# Trying substitutions in a nanobody against an ESX-1 secretion-associated protein

The target is an ESX-1 secretion-associated protein from Segniliparus.

Target sequence: MQPAEVRRIGSELQGDGNQVGRIETDVITAGNLLVSALSGTPAASSAQGFATGTAQLGESMNKYHDYLVAFGQSLISAAASYEKIDEHHGRAFASVENKIDQADAPFRGFQG

Starting nanobody, numbered sequentially along the chain: EVQLVESGGGLVQAGGSLRLSCVASGITIDRRILAWYRQPPGNERDWVATIGRGATAYADSVKGRFTVSRDNAKNTLYLQMNSLEPEDTATYYCWDQYRDIWGQGTLVTVSS

The two are predicted to dock like this:
């Protein structure tokens, strides 16, 4: 297994997950603009139905966003664990030390 | 049974501020797609703002002046309205877009 490649894939999945959230907002906004544009016309109830359908799609996109971000984080964590085990078996000491320093940098508080 | 109840409307001078509340029952609003709409006297209902999972969107006419937010502990959606103008006079409604359920509305009157 290539820990650096696993970390890269994990980071890409987190980025893809966040992009899904932005697309959700755009689709829902379009639905609401349509409801306003067609208000008071014979198409008003169809516009509301479309907007409701986009909100239901948005709930599915929220679940997909959660999955991508969580899976990406799991891959990043796995890569870090593998590098620590590899260092324990006599690999480069500096790589583990650098990662430990980064993990503690903003205090704890856990970030919050 | 799902219900949405708006409150916080009233008479306010131009340039003033109001915060509207929409209390939900029968659903948990966490991560739900919810919207504020308004209906000016004698006009059609217009979209104001939407809050999704972690993103918000606003109509151009209110952008920078209005802020939508939610308080999951109180199961309440808020609309903070600043720098109010007479054109903001309307009955304001919250909408559960996923379930196509509307509140009964709260009247906001902005006097010049």
């Amino acid at each position: 297994m290539q820990p650096a490649e696993v970390r890269r894939i994990g980071s890409e999945l987190q980025g893809d997950g966040n992009q899904v959230g932005r697309i959700e907002t755009d689709v829902i906004t379009a639905g609401n603009l349509l409801v306003s544009a067609l208000s008071g016309t014979p198409a008003a109830s169809s516009a509301q139905g479309f907007a409701t359908g986009t909100a239901q799609l948005g709930e599915s996109m929220n679940k997909y966003h959660d999955y991508l971000v969580a899976f990406g984080q799991s891959l990043i964590s796995a890569a870090a664990s593998y590098e620590k085990i590899d260092e324990h078996h006599g690999r480069a000491f500096a790589s583990v030390e650098n990662k430990i320093d980064q993990a503690d940098a903003p205090f704890r508080g856990f970030q919050g | 049974e799902v219900q949405l109840v708006e409150s916080g409307g009233g008479l306010v001078q131009a340039g003033g501020s109001l915060r509207l509340s929409c209390v939900a029952s029968g659903i948990t609003i966490d991560r739900r797609i919810l919207a504020w709409y308004r209906q000016p006297p004698g006009n059609e209902r217009d979209w104001v703002a939407t809050i999704g999972r972690g993103a918000t969107a606003y109509a151009d006419s209110v952008k920078g002046r209005f802020t939508v937010s939610r308080d999951n502990a109180k199961n309440t959606l808020y609309l903070q309205m600043n720098s109010l103008e007479p054109e903001d006079t309307a009955t304001y409604y919250c909408w559960d877009q996923y379930r196509d359920i509307w509140g009964q509305g709260t009247l906001v009157t902005v006097s010049s």

All structures here, and all verdicts on whether binding rises, falls or holds, are computed rather than measured.

## R31H, I33V, W95F and Y98K

Q: I'm worried these substitutions might wreck binding. Should I be?

A: Yes, binding is predicted to worsen. In the starting design, our first baseline, Arg31 forms a salt bridge with the target's Asp66, while Ile33, Trp95 and Tyr98 pack around the target's Ala51 and Ala55. The variant cannot be placed reliably, and no single substitution can be blamed.

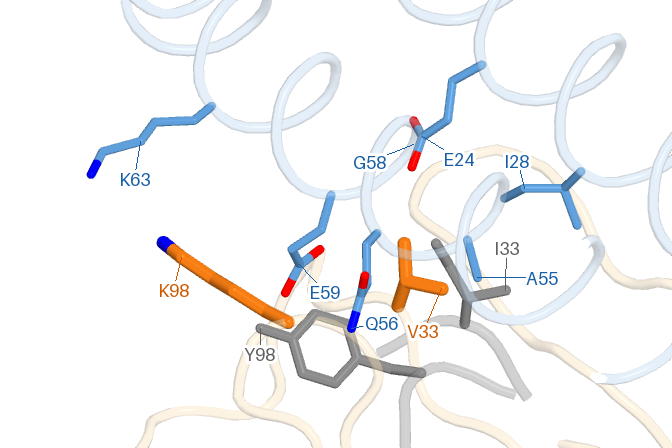
I33V and Y98K near the target's Ile28, Ala55 and Glu59, with old side chains gray, new ones orange and target residues blue. Each close-up shows one of several predicted models, with close polar atoms joined by dashes; the text follows the consensus of the predictions, so the two can differ.

## R53K, Q97L and D100S

Q: What does this trio do to binding?

A: It weakens predicted binding. Baseline Arg53 bonds to the target's Asn62, His65 and Asp66, Gln97 to its Asn32, and Asp100 to its Gln48. Lysine offers fewer hydrogen-bond donors, leucine's side chain has none, and serine is short. Any could matter, but the variant's position is too uncertain to tell.

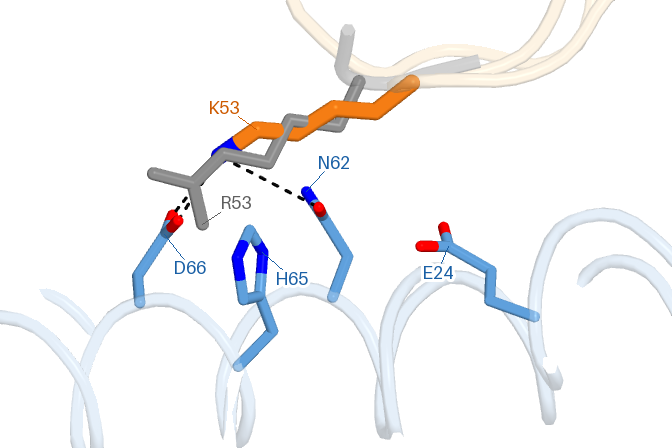
R53K beside the target's Asn62, His65 and Asp66.

## I33V

Q: Can you tell me whether I33V alone damages the interface?

A: No damage is apparent; binding likely holds. The shorter valine loses the target's Gly58 but still rests against Ile28 and Ala55, which seems sufficient. The baseline keeps Ile33.

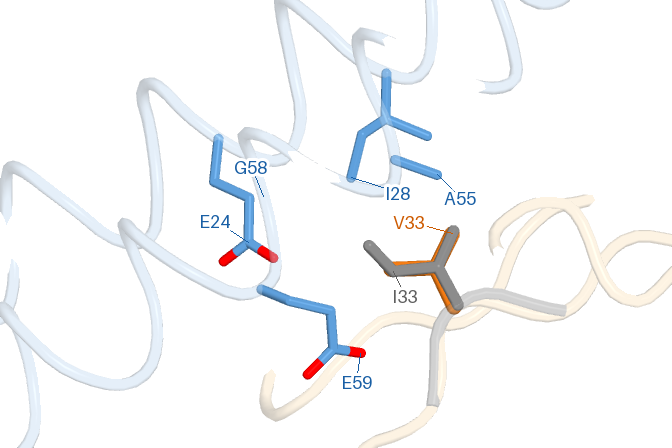
I33V among the target's Ile28, Ala55 and Gly58.

## Y98R

Q: Should I worry that Y98R might wreck binding?

A: Yes, predicted binding drops. Tyr98 in CDR3 lies against the target's Ala55, Gln56 and Glu59. Arginine might seem a natural partner for that glutamate, yet no dependable complex emerges. The site may value nonpolar packing over an opposite charge.

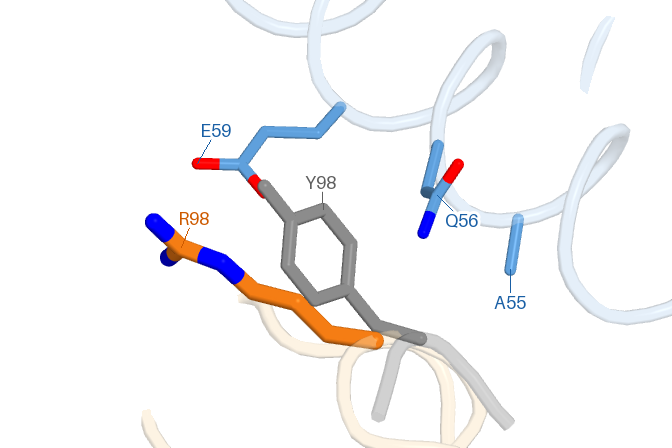
Y98R overlaid on the baseline pose, near the target's Ala55, Gln56 and Glu59.

## R53K, T56M and Y98R

Q: How does this combination affect binding?

A: Binding is expected to weaken. Thr56 has no stable target contact to lose, and the variant's placement is too doubtful to show what methionine or lysine does. Y98R already hurts alone, and its companions do not rescue it.

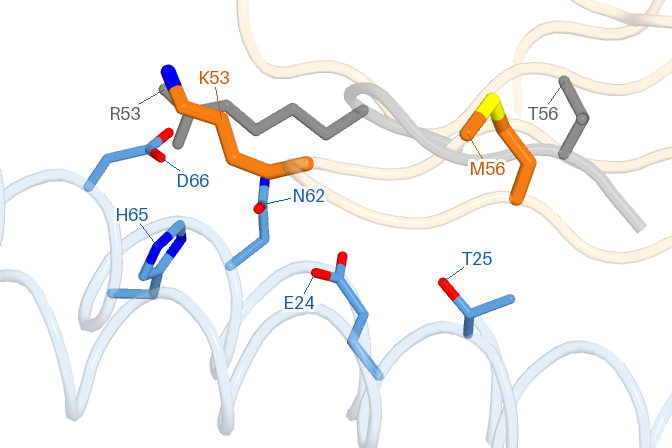
R53K and T56M with the target's Glu24, Thr25, His65 and Asp66.

## R53Q, T56R, Q97H and Y98D

Q: Would these substitutions damage the interface?

A: Yes, binding likely suffers, and no clear pose forms. Gln53 lacks the charge to pair with the target's Asp66, His97 replaces a well-connected amide, and Asp98 may be repelled by the target's Glu59. The starting design remains the baseline.

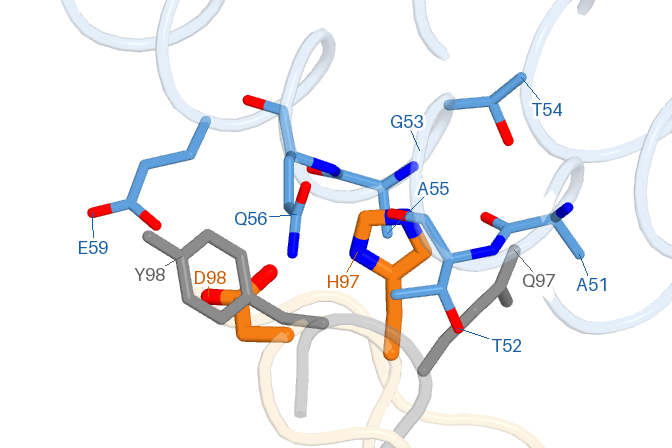
Q97H and Y98D overlaid on the baseline pose, near the target's Ala51, Ala55 and Glu59.

## A55F

Q: I'm worried A55F might ruin binding. Should I be?

A: No, it should enhance it. The binder's Ala55, in CDR2, touches only the target's Thr25, whereas phenylalanine spreads across Glu24, Thr25 and Ile28. Covering more of this helix apparently outweighs losses elsewhere, including the salt bridge from Arg31 to the target's Asp66. Phe55 joins the baseline.

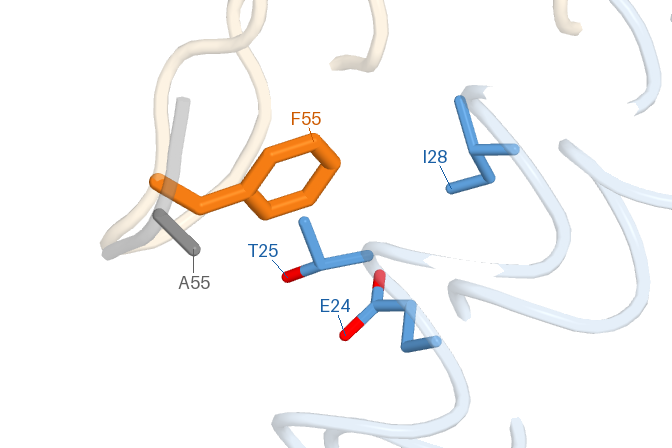
A55F against the target's Glu24, Thr25 and Ile28.

## I33Y, G54H, Y98L and D100N

Q: What do these substitutions do to binding?

A: They strengthen predicted binding, and all enter the baseline. Tyr33 in CDR1 keeps isoleucine's packing on the target's Ile28 and Ala55, and adds hydrogen bonds to Glu24, Asn62 and the Gly58 backbone. His54 reaches the target's His65, where glycine had no lasting contact.

Leu98 retains the target's Ala55 and Gln56 but releases Glu59, as does Arg32, and Asn100 only grazes the target. Tyrosine's mix of ring and hydroxyl is a plausible source of the gain, though it is not tested alone.

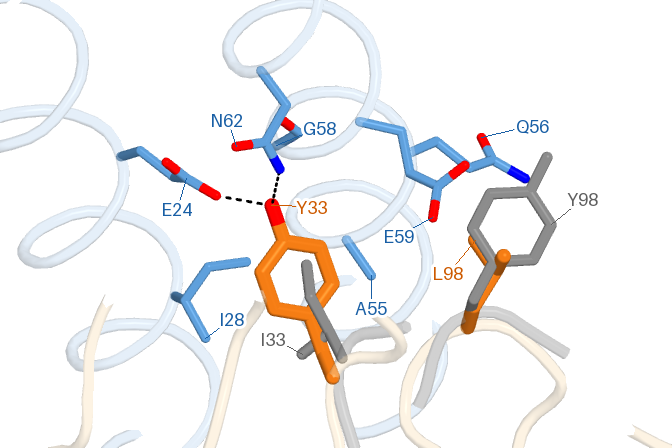
I33Y and Y98L with the target's Glu24, Ile28, Ala55, Gln56 and Asn62.

## T50D

Q: Could you tell me whether T50D harms the interface?

A: Yes, binding likely suffers badly. Thr50 in CDR2 hydrogen-bonds to the target's Asn32, and with aspartate the model finds no trustworthy pose. Burying a charge beside the target's uncharged Ile28 and Thr29 is probably costly.

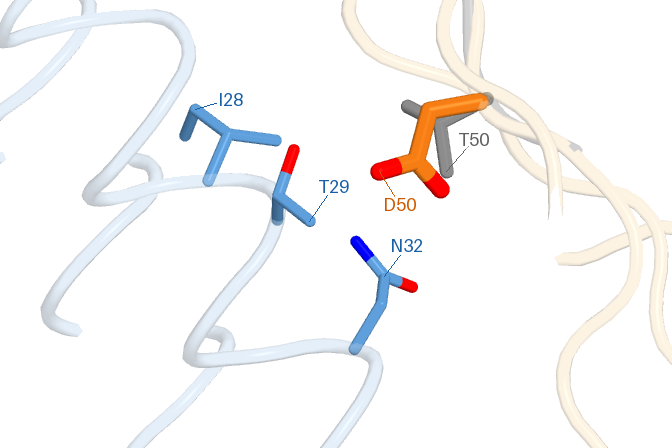
T50D overlaid on the baseline pose, beside the target's Ile28, Thr29 and Asn32.

## D30S, Y33I, F55A and L98Y

Q: I'm worried this set might wreck binding. Is that justified?

A: Yes, binding is predicted to worsen sharply. Position 30 stays clear of the target, and the other substitutions restore starting residues. Ile33 loses tyrosine's hydrogen bonds, and the binder's Ala55 just brushes the target's Thr25. Tyr98 and Arg32 regain the target's Glu59, evidently too little to compensate.

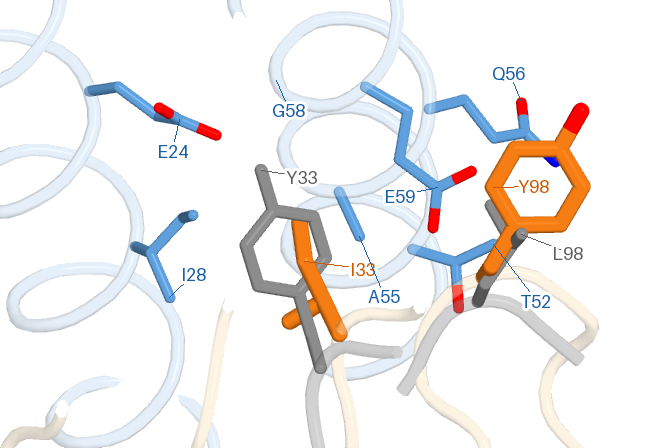
Y33I and L98Y near the target's Glu24, Ile28, Gln56 and Glu59.

## Y33N, R53H, A57F and L98F

Q: What happens to binding with these?

A: Predicted binding weakens greatly. Asn33 keeps only the target's Ile28 from tyrosine's broad footprint, and His53 loses the salt bridge to its Asp66. Phe57 adds packing on the target's Ile28 and Thr29, and Phe98 on its Glu59, but new rings there seemingly cannot offset the losses.

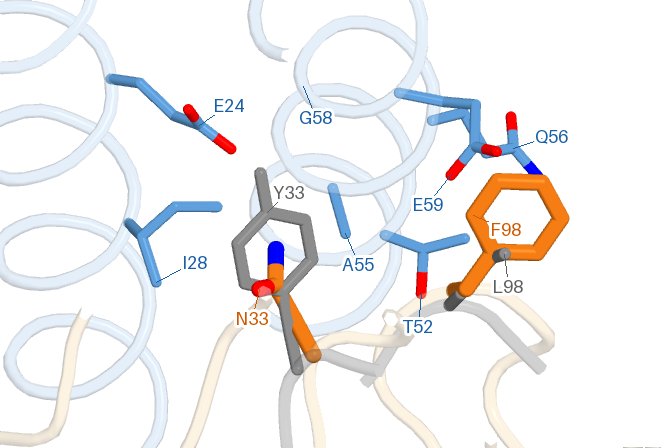
Y33N and L98F near the target's Ile28, Ala55 and Glu59.

## Y33Q, T50R and Q97L

Q: Do these substitutions damage the interface?

A: Yes, binding likely suffers severely, with no credible pose to inspect. Gln33 lacks tyrosine's ring, Arg50 brings bulk and charge near the target's Asn32, and Leu97 cannot form glutamine's side-chain hydrogen bonds. Their individual effects cannot be separated.

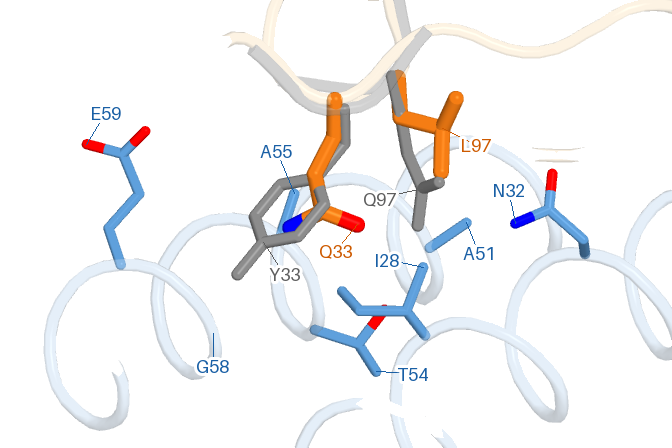
Y33Q and Q97L overlaid on the baseline pose, near the target's Ile28, Asn32 and Ala55.

## Y33F, T50N, L98I and N100I

Q: Should I be worried about these wrecking binding?

A: Yes, binding is expected to decline. Phe33 preserves tyrosine's packing but loses its hydrogen bonds, hinting that the hydroxyl matters. Asn50 bonds to the target's Thr29 instead of Asn32, Ile98 trades the target's Gln56 for Glu59, and Ile100 settles against its Gln48 and Thr52. The baseline stands.

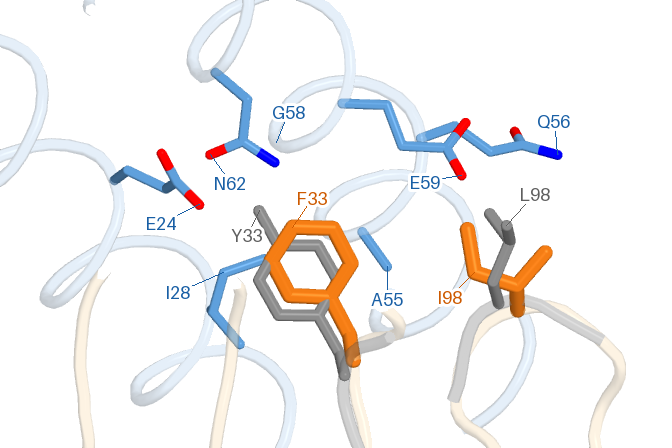
Y33F and L98I with the target's Glu24, Gln56, Glu59 and Asn62.

## T50L, R53S and R99L

Q: What does this group do to binding?

A: It strengthens predicted binding and becomes the baseline. Leu50 exchanges threonine's hydrogen bond to the target's Asn32 for packing on Ile28 and Thr29, a patch that plausibly suits a nonpolar side chain.

Ser53 gives up the salt bridge to the target's Asp66 and hydrogen-bonds to Asn62. Arg31 now engages both, perhaps using the space Arg53 vacates. Position 99 makes no steady contact before or after, and the credit belongs to the group.

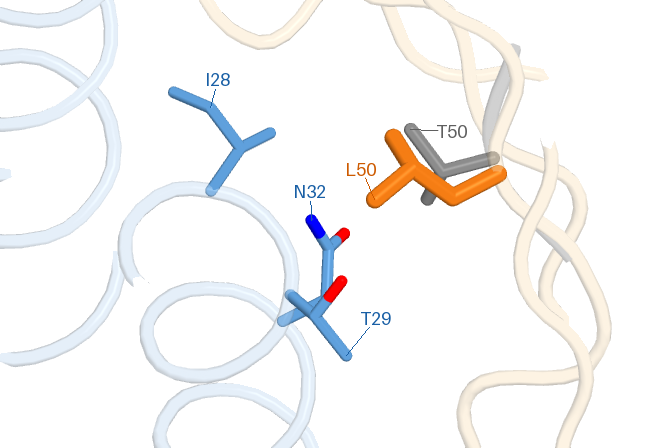
T50L beside the target's Ile28, Thr29 and Asn32.

## Y33R, S53G, F55L and L98F

Q: Would you be able to say whether this set damages the interface?

A: Yes, binding likely falls steeply, and the variant has no settled position. The set removes the rings of Tyr33 and Phe55 from the target's Ile28, along with the Ser53 hydroxyl that bonds to its Asn62. Any of these losses, or the bulkier Phe98, could contribute.

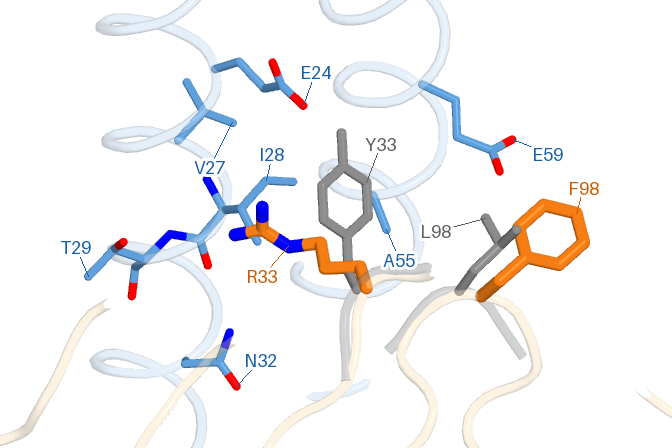
Y33R and L98F overlaid on the baseline pose, near the target's Glu24, Ile28 and Glu59.

## Y33I, L50T, L98Y and N100G

Q: I'm worried these might spoil binding. Should I be?

A: Yes, binding is predicted to worsen. Ile33 loses the hydrogen bonds to the target's Glu24 and the backbone of Gly58 and Glu59. Thr50 recovers the target's Asn32 but leaves Ile28 and Thr29, Tyr98 slips off its Ala55, and Gly100 hardly makes contact. Arg31 and Ser53 also stop hydrogen-bonding to the target's Asn62, so the damage looks widespread.

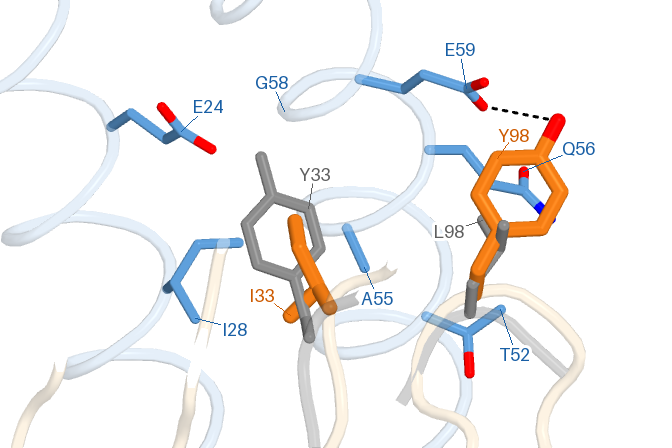
Y33I and L98Y with the target's Glu24, Ala55, Gly58 and Glu59.

## Q97G

Q: What does Q97G do to binding?

A: It greatly weakens predicted binding. Gln97 in CDR3 hydrogen-bonds to the target's Asn32 and Ala51 backbone, and packs against its Ala51 and Ala55. With glycine, no convincing complex forms. The likely cause is the loss of this link between target helices, perhaps compounded by a floppier loop.

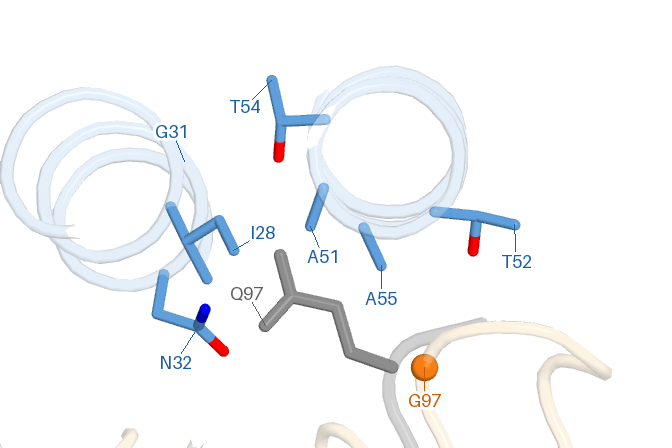
Q97G overlaid on the baseline pose, among the target's Asn32, Ala51 and Ala55.

## The resulting design

The best design carries I33Y, T50L, R53S, G54H, A55F, Y98L, R99L and D100N. It is predicted to bind far better than the start, with a confidently modelled interface.

Its sequence: EVQLVESGGGLVQAGGSLRLSCVASGITIDRRYLAWYRQPPGNERDWVALIGSHFTAYADSVKGRFTVSRDNAKNTLYLQMNSLEPEDTATYYCWDQLLNIWGQGTLVTVSS

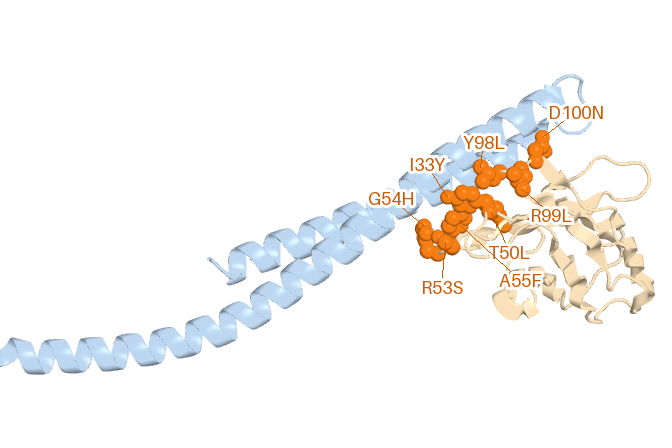
The final complex, with the target pale blue, the binder pale orange and side chains that differ from the start as orange spheres.

## What this target wants

The predictions favor covering the target's helical surface around Ile28 with large, uncharged side chains: phenylalanine at binder position 55, leucine at 50 and tyrosine at 33, whose hydroxyl adds hydrogen bonding. Only Phe55 shows its benefit in isolation.

In CDR3, they favor keeping Gln97 for its hydrogen bonds, with a nonpolar residue such as leucine at 98 against the target's Ala55 and Gln56. Near the target's Asn62, His65 and Asp66, the preferred arrangement combines Arg31, a small polar Ser53 and His54. Binder residues Tyr37, Glu44, Trp47 and Trp95 cover the target from Thr29 to Gly40, though none is varied alone.

The clearest things to avoid, each predicted to hurt by itself, are aspartate at 50, glycine at 97 and arginine at 98. Every variant that replaces Tyr33 also fares worse, although always alongside other substitutions.